# Reading an antibody interface on a HicB antitoxin

An arginine sits on a helix of our target, a bacterial HicB family antitoxin from a type II toxin-antitoxin system. Although it is charged, the starting antibody meets it with an isoleucine, a threonine and a phenylalanine. From there, the site spreads across neighboring strands and a loop.

The target sequence: MMGLFFTIETEEEADGRWIAEVMEIPGALVYGSTSEDAVAKVQALALRVVAERLECGEESPELISVSFKAA

The starting antibody Fv: VH: EVQLVQSGAEVKKPGESLKISCKGSGYNFITSNIGWVRQMPGKGLEWMGIILIFDSDTRYSPSFQGQVTISADKSITTAYLQWSSLKASDTAMYYCARMPLVGSFGAFDLWGQGTLVTVSS VL: DIVMTQTPLSSPVTLGQPASISCRSSQSLLYFRGKQLLSWLQQRPGQPPRLLIYEASKRFSGVPDRFSGSGAGTDFTLKISRVEAEDVGVYYCMQSVQYPITFGGGTKVEIK

Backbone model:
Amino acid sequence: MMGLFFTIETEEEADGRWIAEVMEIPGALVYGSTSEDAVAKVQALALRVVAERLECGEESPELISVSFKAA
Amino acid sequence: EVQLVQSGAEVKKPGESLKISCKGSGYNFITSNIGWVRQMPGKGLEWMGIILIFDSDTRYSPSFQGQVTISADKSITTAYLQWSSLKASDTAMYYCARMPLVGSFGAFDLWGQGTLVTVSS
Amino acid sequence: DIVMTQTPLSSPVTLGQPASISCRSSQSLLYFRGKQLLSWLQQRPGQPPRLLIYEASKRFSGVPDRFSGSGAGTDFTLKISRVEAEDVGVYYCMQSVQYPITFGGGTKVEIK
Repeated sequence: MMGLFFTIETEEEADGRWIAEVMEIPGALVYGSTSEDAVAKVQALALRVVAERLECGEESPELISVSFKAA
Repeated sequence: EVQLVQSGAEVKKPGESLKISCKGSGYNFITSNIGWVRQMPGKGLEWMGIILIFDSDTRYSPSFQGQVTISADKSITTAYLQWSSLKASDTAMYYCARMPLVGSFGAFDLWGQGTLVTVSS
Repeated sequence: DIVMTQTPLSSPVTLGQPASISCRSSQSLLYFRGKQLLSWLQQRPGQPPRLLIYEASKRFSGVPDRFSGSGAGTDFTLKISRVEAEDVGVYYCMQSVQYPITFGGGTKVEIK
């Protein structure tokens, strides 16, 4: 019933690395060697944040889905 | 207890190296970032940079890029600030601060006690 | 870089009277989904900074309700409704909407 929706933005930096950010979580930034690598890593980080929110009571216990949308 | 504990005060001479530490405890280290802030005697706060703990990558203020190295050791929940060659102008108080990814969005919600670095000949 | 300008530089205040501190940014601090990434810090004499307000107006845990923040975009205000002796110190605004993170120059609040 309750779902979280995260928006991922990516950008290639001048040195050829890719950066990915979950826009709903300021400071959730990850570098990867490809855009796919950066996205996978930032998704992992976001899921750890959601897990911590659930454990500390900052997220609804009725949460049933987490979705990621590319920007 | 949730805290950042910094290494003790340092008295150094110009040209010497230094690595100071900031140990986080009582919270999940990898779902937060650690920033370093300089405060020169009698002056305001200056952001030096931040380490993204999850992937151990850093963002530096342009004023400090190439002047210091910021790093972390996740296994002991510790962040570091280091100089390869100190200058007298590095005399200042240095704070570490946590920017959490859970809660207090975009803010430094936990601060270390500070490390006073004095560089004089 | 986003320049943060605080006024006044010094605010001498009679105990029990209000204080108001202004912070203006050179660019909007509006972030994704309407969040204003503006924080207020207090630094008491001889102490590290501590967080008072985040997201322009949200009071951090344990901060007395006499502290309130307001504003949006480029214009922000911290108010202390009734200044107490323990409120003496330097107050800083800070933006975290983009790197480099930048601070205002500080406002010293003192009892006259």

All structures and effects on binding described here come from computational prediction, with no laboratory measurement behind them. Antibody residues carry H: for the heavy chain or L: for the light chain, and target residues have no prefix. Numbering runs sequentially along each chain. Each variant is made from the running best, initially the starting Fv.

## 1. H:L52F

H:L52, in CDR-H2, rests against L29 on a target strand. Here's my read on H:L52F: probably a gain in predicted affinity. The change is carried forward.

The phenylalanine still meets L29, while L:Y99 loses touch with it. A broader ring may cover this hydrophobic spot better, though the contacts alone don't explain the gain.

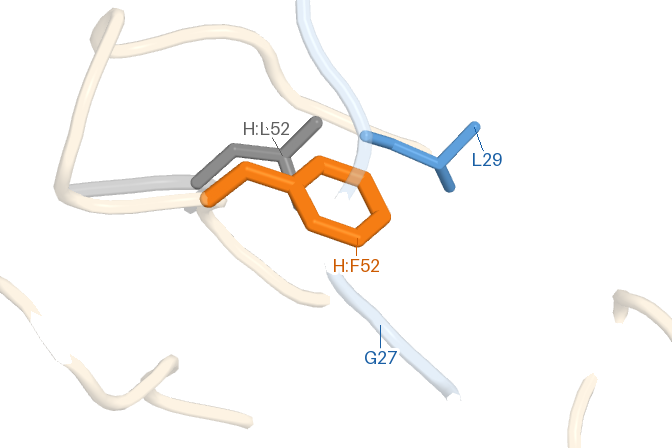
H:L52F beside G27 and L29, with the old side chain in gray, the new one in orange and target residues in blue. Throughout, dashed lines are the polar contacts of just the one model drawn; some don't hold up in repeat predictions, and the text doesn't count them.

## 2. H:N28L/L:L37K

H:N28 hydrogen bonds to E52, and L:L37 lies against P26. Swapping in H:N28L/L:L37K is predicted to leave the antibody a far weaker binder.

The complex cannot be modelled reliably, so the new contacts are unknown. Leucine's side chain cannot hydrogen bond, and lysine brings charge to a nonpolar contact. Either could be responsible.

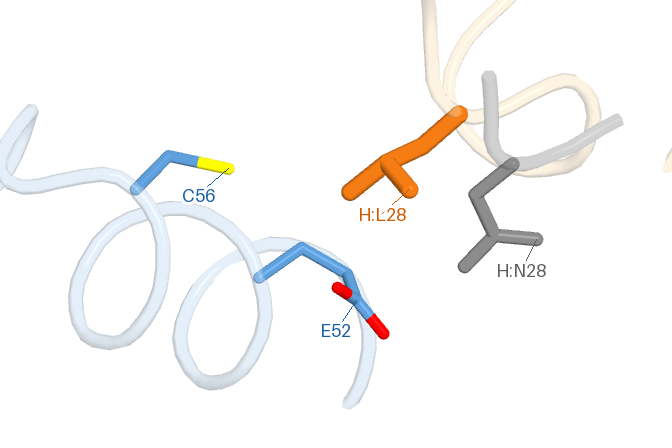
H:N28L with target residues E52 and C56.

## 3. H:F54L

H:F54 nestles among V30 and the helix residues K41, A44, L45 and R48. With H:F54L in place, predicted binding is weaker than for the running best.

Leucine reaches only L45. Being hydrophobic is apparently not enough here, and spanning the gap between strand and helix seems to take the larger ring.

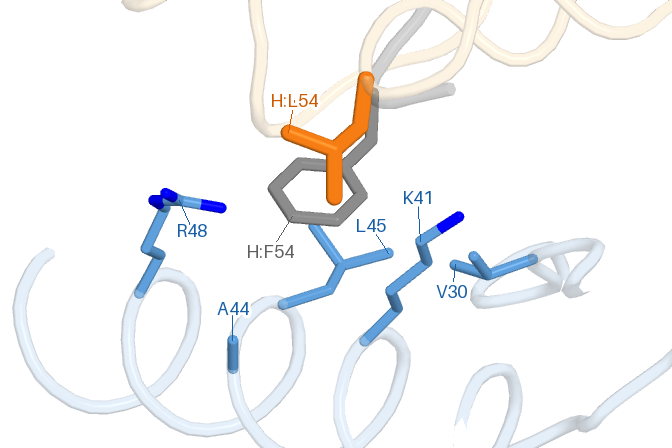
H:F54L among V30, K41, A44, L45 and R48.

## 4. H:F52E

H:F52 sits against L29. When the H:F52E variant is set against the running best, its computed binding is far inferior.

No dependable structure emerges. A likely cause is the cost of pulling a charged carboxylate out of water and placing it against a leucine.

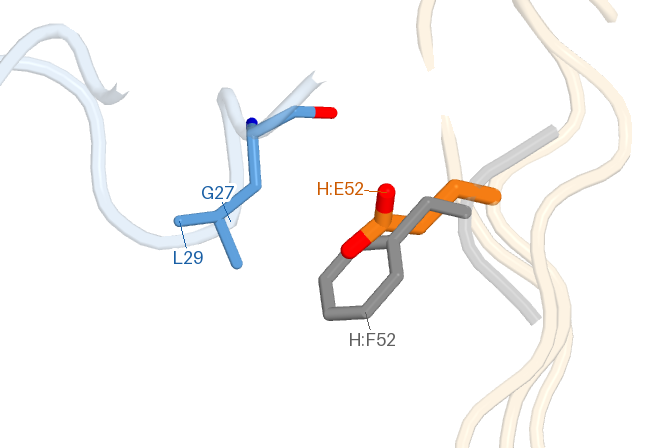
H:F52E near G27 and L29.

## 5. H:N33Y/L:F32Y

H:N33 hydrogen bonds to the backbone of G27, while L:F32 touches T7, M23 and E24. My read on H:N33Y/L:F32Y: probably a loss in predicted affinity.

H:Y33 keeps the backbone bond, but L:Y32 retains only M23. Elsewhere, H:F52 trades L29 for L45, H:I30 leaves R48 and H:T31 leaves V49, while H:F105 picks up G27 and L:K35 picks up P26. This suggests a shift into a poorer fit, which this pair alone cannot pin on either tyrosine.

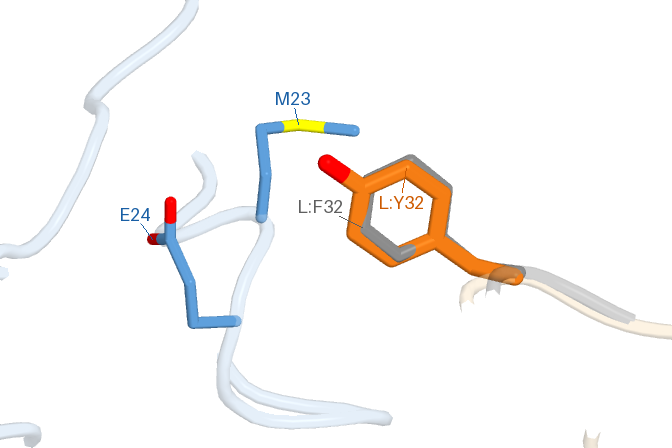
L:F32Y near M23 and E24, with the old binder laid onto the new pose.

## 6. H:R59A

In the running best, H:R59 only grazes I19. Swapping in H:R59A is expected to leave an equally good binder, and the arginine stays.

Alanine makes no lasting contact with the target. In this setting, the long side chain seems to contribute little.

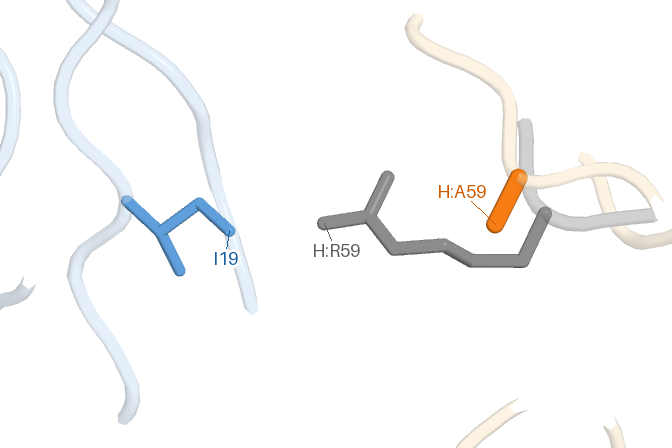
H:R59A with target residue I19.

## 7. H:D57G/L:R33Q

H:D57 lies against the target's Y31, and L:R33 leans on E24, forming a salt bridge. With H:D57G/L:R33Q in place, predicted binding is far stronger than for the running best. Both changes are carried forward.

H:G57 now just brushes Y31, and L:Q33 just brushes E24, so the contacts don't account for the gain. Removing a carboxylate from beside an aromatic ring may help, and exposed salt bridges are often worth little, but neither change can be credited alone.

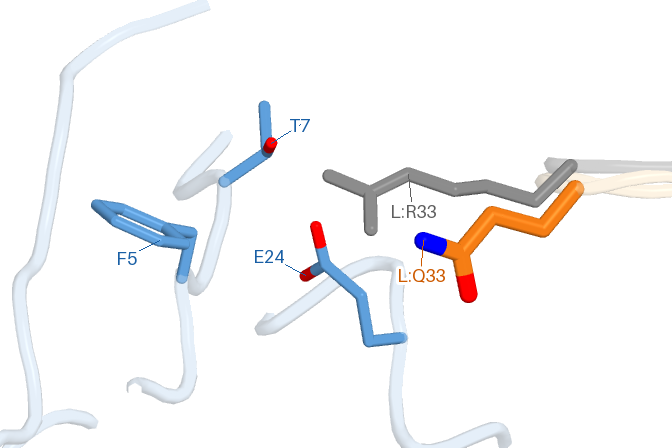
L:R33Q with F5, T7 and E24.

## 8. H:I30R/H:F52Y

H:I30 rests on R48, and H:F52 now touches both L29 and Y31. Set against the running best, H:I30R/H:F52Y shows inferior modelled binding.

H:R30 manages only a glancing contact with L45. H:Y52 keeps both partners, H:R59 gains a hydrogen bond to Y31, and H:F54 loses K41. Repulsion between the new arginine and R48 is plausible, although the tyrosine's hydroxyl could also carry a cost.

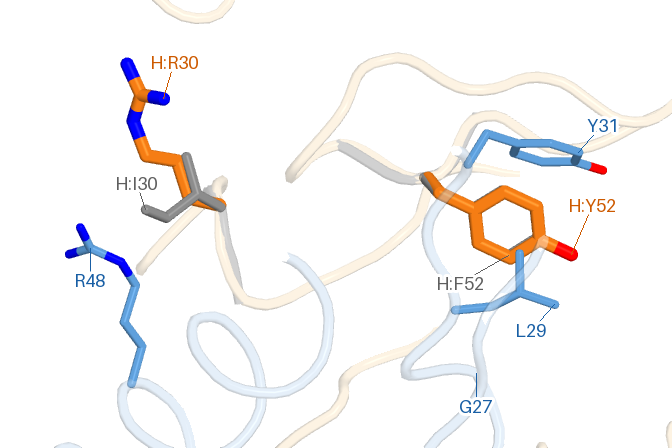
H:F52Y and H:I30R with G27, L29, Y31 and R48.

## 9. H:D55L/L:L37I

H:D55 touches V30 and hydrogen bonds to the backbone of Y31, while L:L37 meets P26. Here's my read on H:D55L/L:L37I: probably a loss in computed affinity.

H:L55 reaches V30 and K41 but gives up the hydrogen bond, and L:I37 has no stable partner. H:F54 also loses K41, and L:Y31 loses its bond to E21. Either the missing polar group or isoleucine's different branching could be to blame.

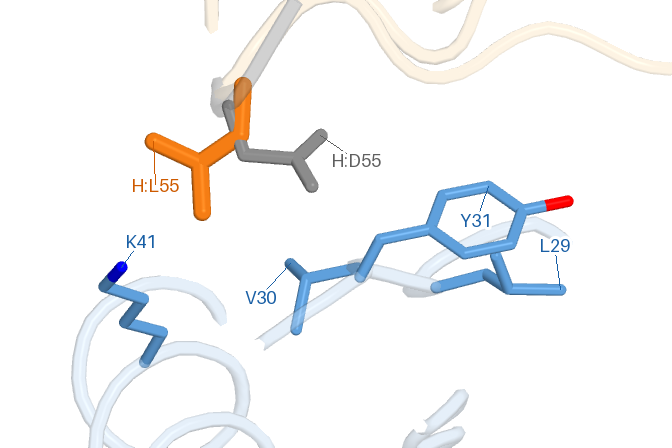
H:D55L beside L29, V30, Y31 and K41.

## 10. H:N33Y

H:N33, the partner of the G27 backbone, now changes alone. Swapping in H:N33Y is predicted to make the antibody a much weaker binder.

Its placement on the target is too uncertain to read contacts from. Tyrosine kept the bond in variant 5, on an earlier running best, but amid a rearranged interface. Both results suggest that the ring is hard to accommodate so near the target's backbone.

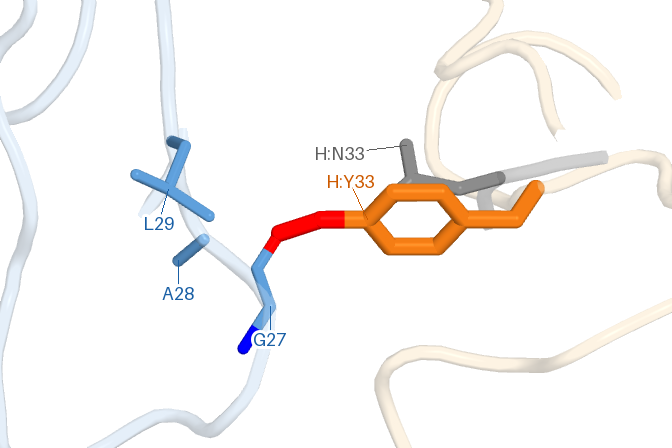
H:N33Y next to G27, A28 and L29.

## 11. H:G103S

H:G103, in CDR-H3, makes only faint contact with E58. With H:G103S in place, modelled binding is stronger than for the running best, and the change is carried forward.

Serine itself still only skims E58. However, H:S104 and the backbone of H:V102 now hydrogen bond to R53, and H:N28 settles against E52, while H:V102 releases V49 and H:F105 releases P26. Serine is less flexible than glycine and may favor a loop shape that faces R53.

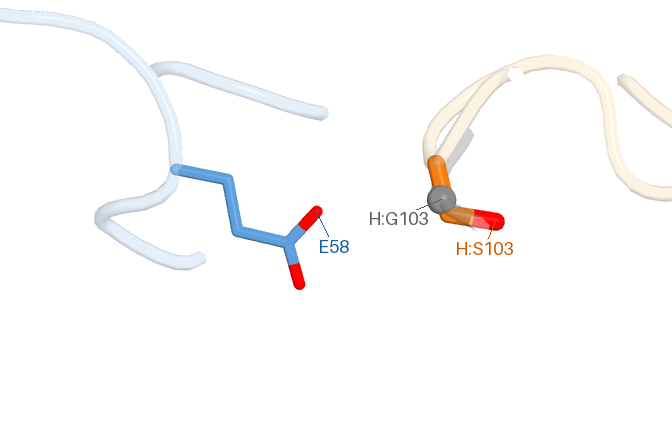
H:G103S with target residue E58.

## 12. H:F52L

This change restores the starting leucine where H:F52 touches L29 and Y31. The H:F52L variant is set against the running best, and its predicted binding is inferior.

Leucine keeps both partners, and H:F54 even gains V30. As in variant 1, the ring's advantage may lie in how fully it covers its neighbors.

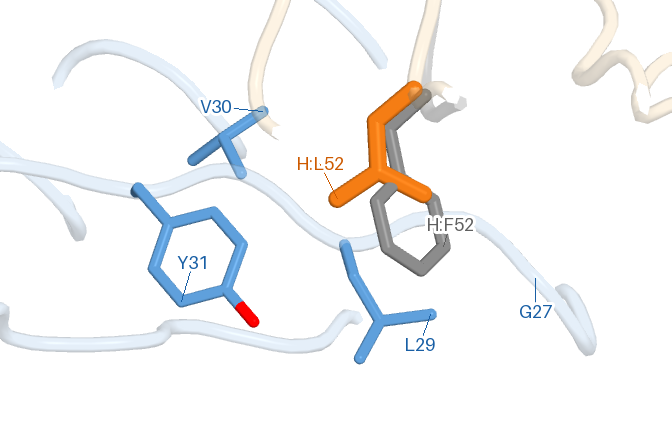
H:F52L with G27, L29, V30 and Y31.

## 13. L:F32H

L:F32, in CDR-L1, lies across T7, M23 and E24. My read on L:F32H: probably no real difference in predicted affinity, so phenylalanine stays.

Histidine loses T7, keeps the others and adds a hydrogen bond to E24, which L:Q33 also meets more closely. The polar gain may offset the lost packing.

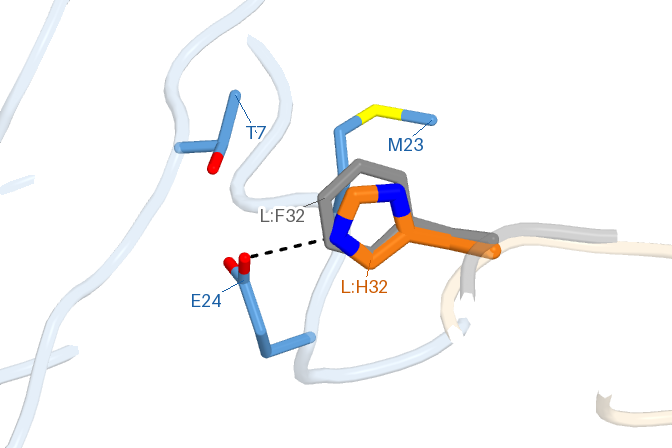
L:F32H beside T7, M23 and E24.

## 14. L:Y31W

L:Y31 hydrogen bonds to E21 and the M23 backbone, and rests against M23 and P26. Swapping in L:Y31W is expected to give an equally good binder, and the change is not kept.

Tryptophan preserves both interactions with M23, touches E21 without a hydrogen bond and loses P26. A large ring with a hydrogen bond donor seems to serve in either form.

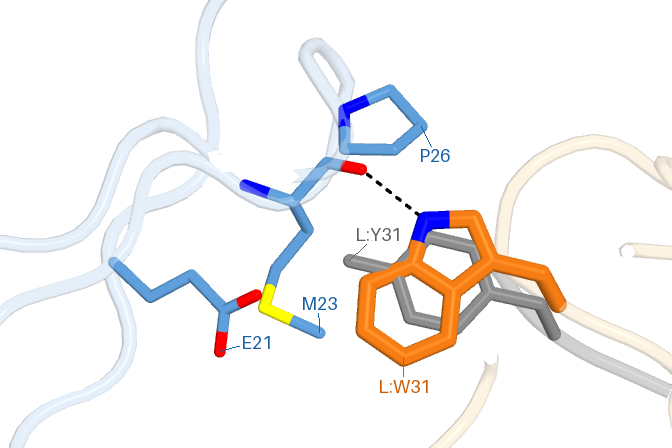
L:Y31W with E21, M23 and P26.

## 15. L:F32Y

This time L:F32, the neighbor of T7, M23 and E24, becomes tyrosine on its own. With L:F32Y in place, computed binding is about the same, and the running best stands.

Tyrosine holds T7 and M23, L:Q33 takes over E24, and L:Y31 slips off P26. This tolerance points to H:N33Y as the likelier problem in variant 5.

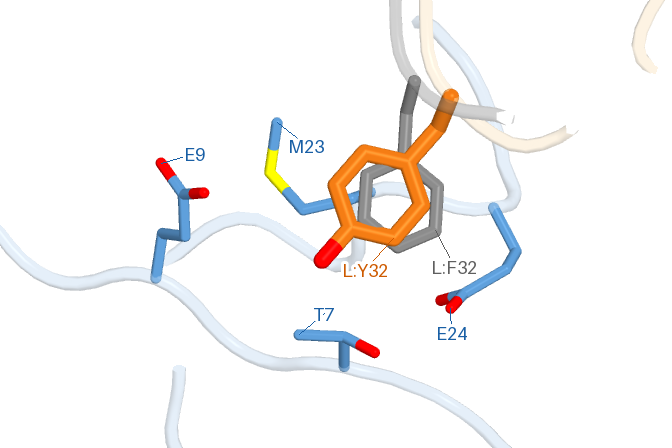
L:F32Y near T7, E9, M23 and E24.

## 16. H:V102A

H:V102 touches E52 and R53, and its backbone hydrogen bonds to R53. Set against the running best, H:V102A is indistinguishable in predicted binding, so valine remains.

Alanine keeps E52 and the backbone bond, although it no longer lies against R53 and H:N28 eases away from E52. The main chain probably does much of the work here.

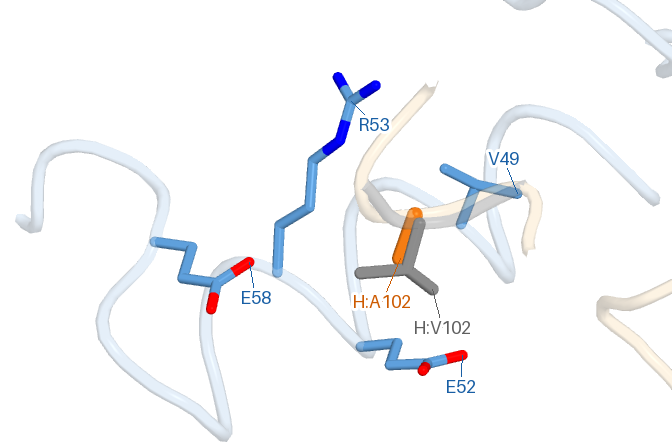
H:V102A among V49, E52, R53 and E58.

## 17. L:Q36N

L:Q36 has no persistent contact with the target. Here's my read on L:Q36N: probably no real difference in modelled affinity. Glutamine stays.

Asparagine doesn't engage the target either, so shortening this amide side chain presumably disturbs little.

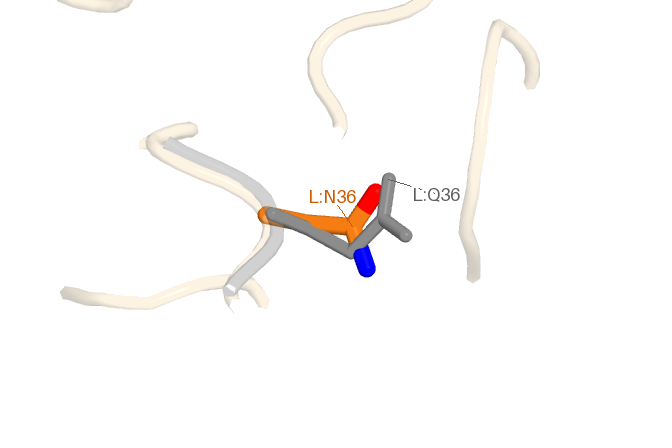
L:Q36N, with no target residue close enough to draw.

## 18. H:G57A

H:G57 lightly brushes Y31. Swapping in H:G57A is predicted to leave binding about as good, and glycine is retained.

Alanine makes fuller contact with Y31 and H:F54 gains V30, but H:F52 loses Y31 and H:R59 loses the salt bridge it has by now formed with E13. The gains and losses appear to cancel.

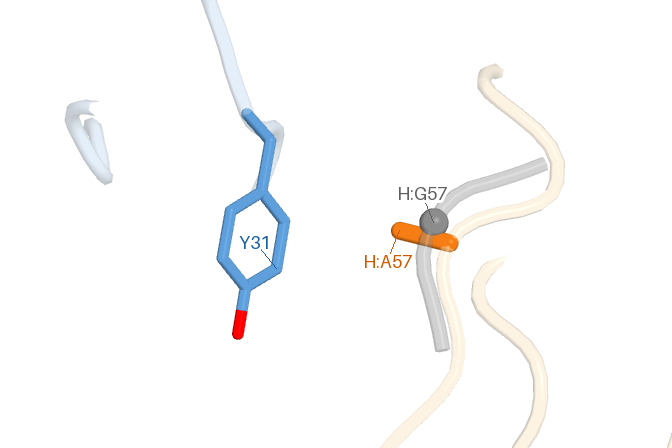
H:G57A beside the target's Y31.

## What this target wants

The overall best is variant 11, which carries H:L52F/H:D57G/H:G103S/L:R33Q. Its interface is modelled with confidence, and it is predicted to bind far better than the start.

Its sequence: VH: EVQLVQSGAEVKKPGESLKISCKGSGYNFITSNIGWVRQMPGKGLEWMGIIFIFDSGTRYSPSFQGQVTISADKSITTAYLQWSSLKASDTAMYYCARMPLVSSFGAFDLWGQGTLVTVSS VL: DIVMTQTPLSSPVTLGQPASISCRSSQSLLYFQGKQLLSWLQQRPGQPPRLLIYEASKRFSGVPDRFSGSGAGTDFTLKISRVEAEDVGVYYCMQSVQYPITFGGGTKVEIK

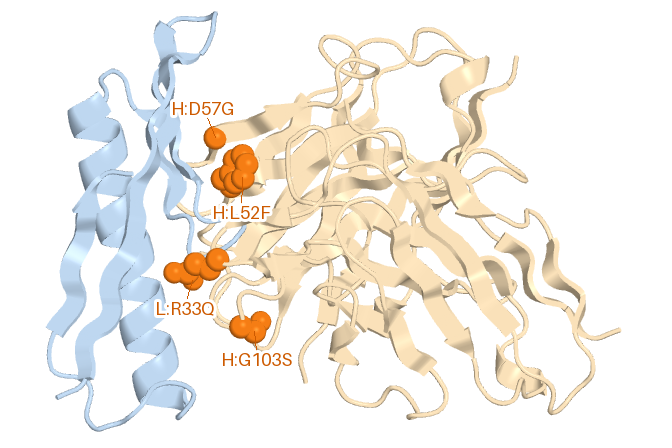
The whole final complex, with the target in pale blue, the binder in pale orange and side chains that differ from the start as orange spheres.

The predictions favor an aromatic center in CDR-H2, with H:F52 over L29 and Y31, and H:F54 against the helix from K41 to R48. Leucine falls short at both. H:L101 adds hydrophobic contact with I25, G27, L45 and V49, though no variant tests it.

Around that center, they favor compact polar residues: H:N33 at the G27 backbone, and serine at H:103, which seems to help its neighbors bond to R53. Paired changes give less direct support for keeping H:N28 at E52, H:D55 at the Y31 backbone, and the nonpolar H:I30 and L:L37 at R48 and P26. Glycine at H:57 and glutamine at L:33 together beat the charged originals, and alanine also serves at H:57.

The light chain's contact around M23 is more forgiving, accepting tyrosine or tryptophan at L:31 and phenylalanine, tyrosine or histidine at L:32. The predictions argue most clearly against negative charge at H:52 and a bulky ring at H:33, and more tentatively against positive charge at H:30 or L:37.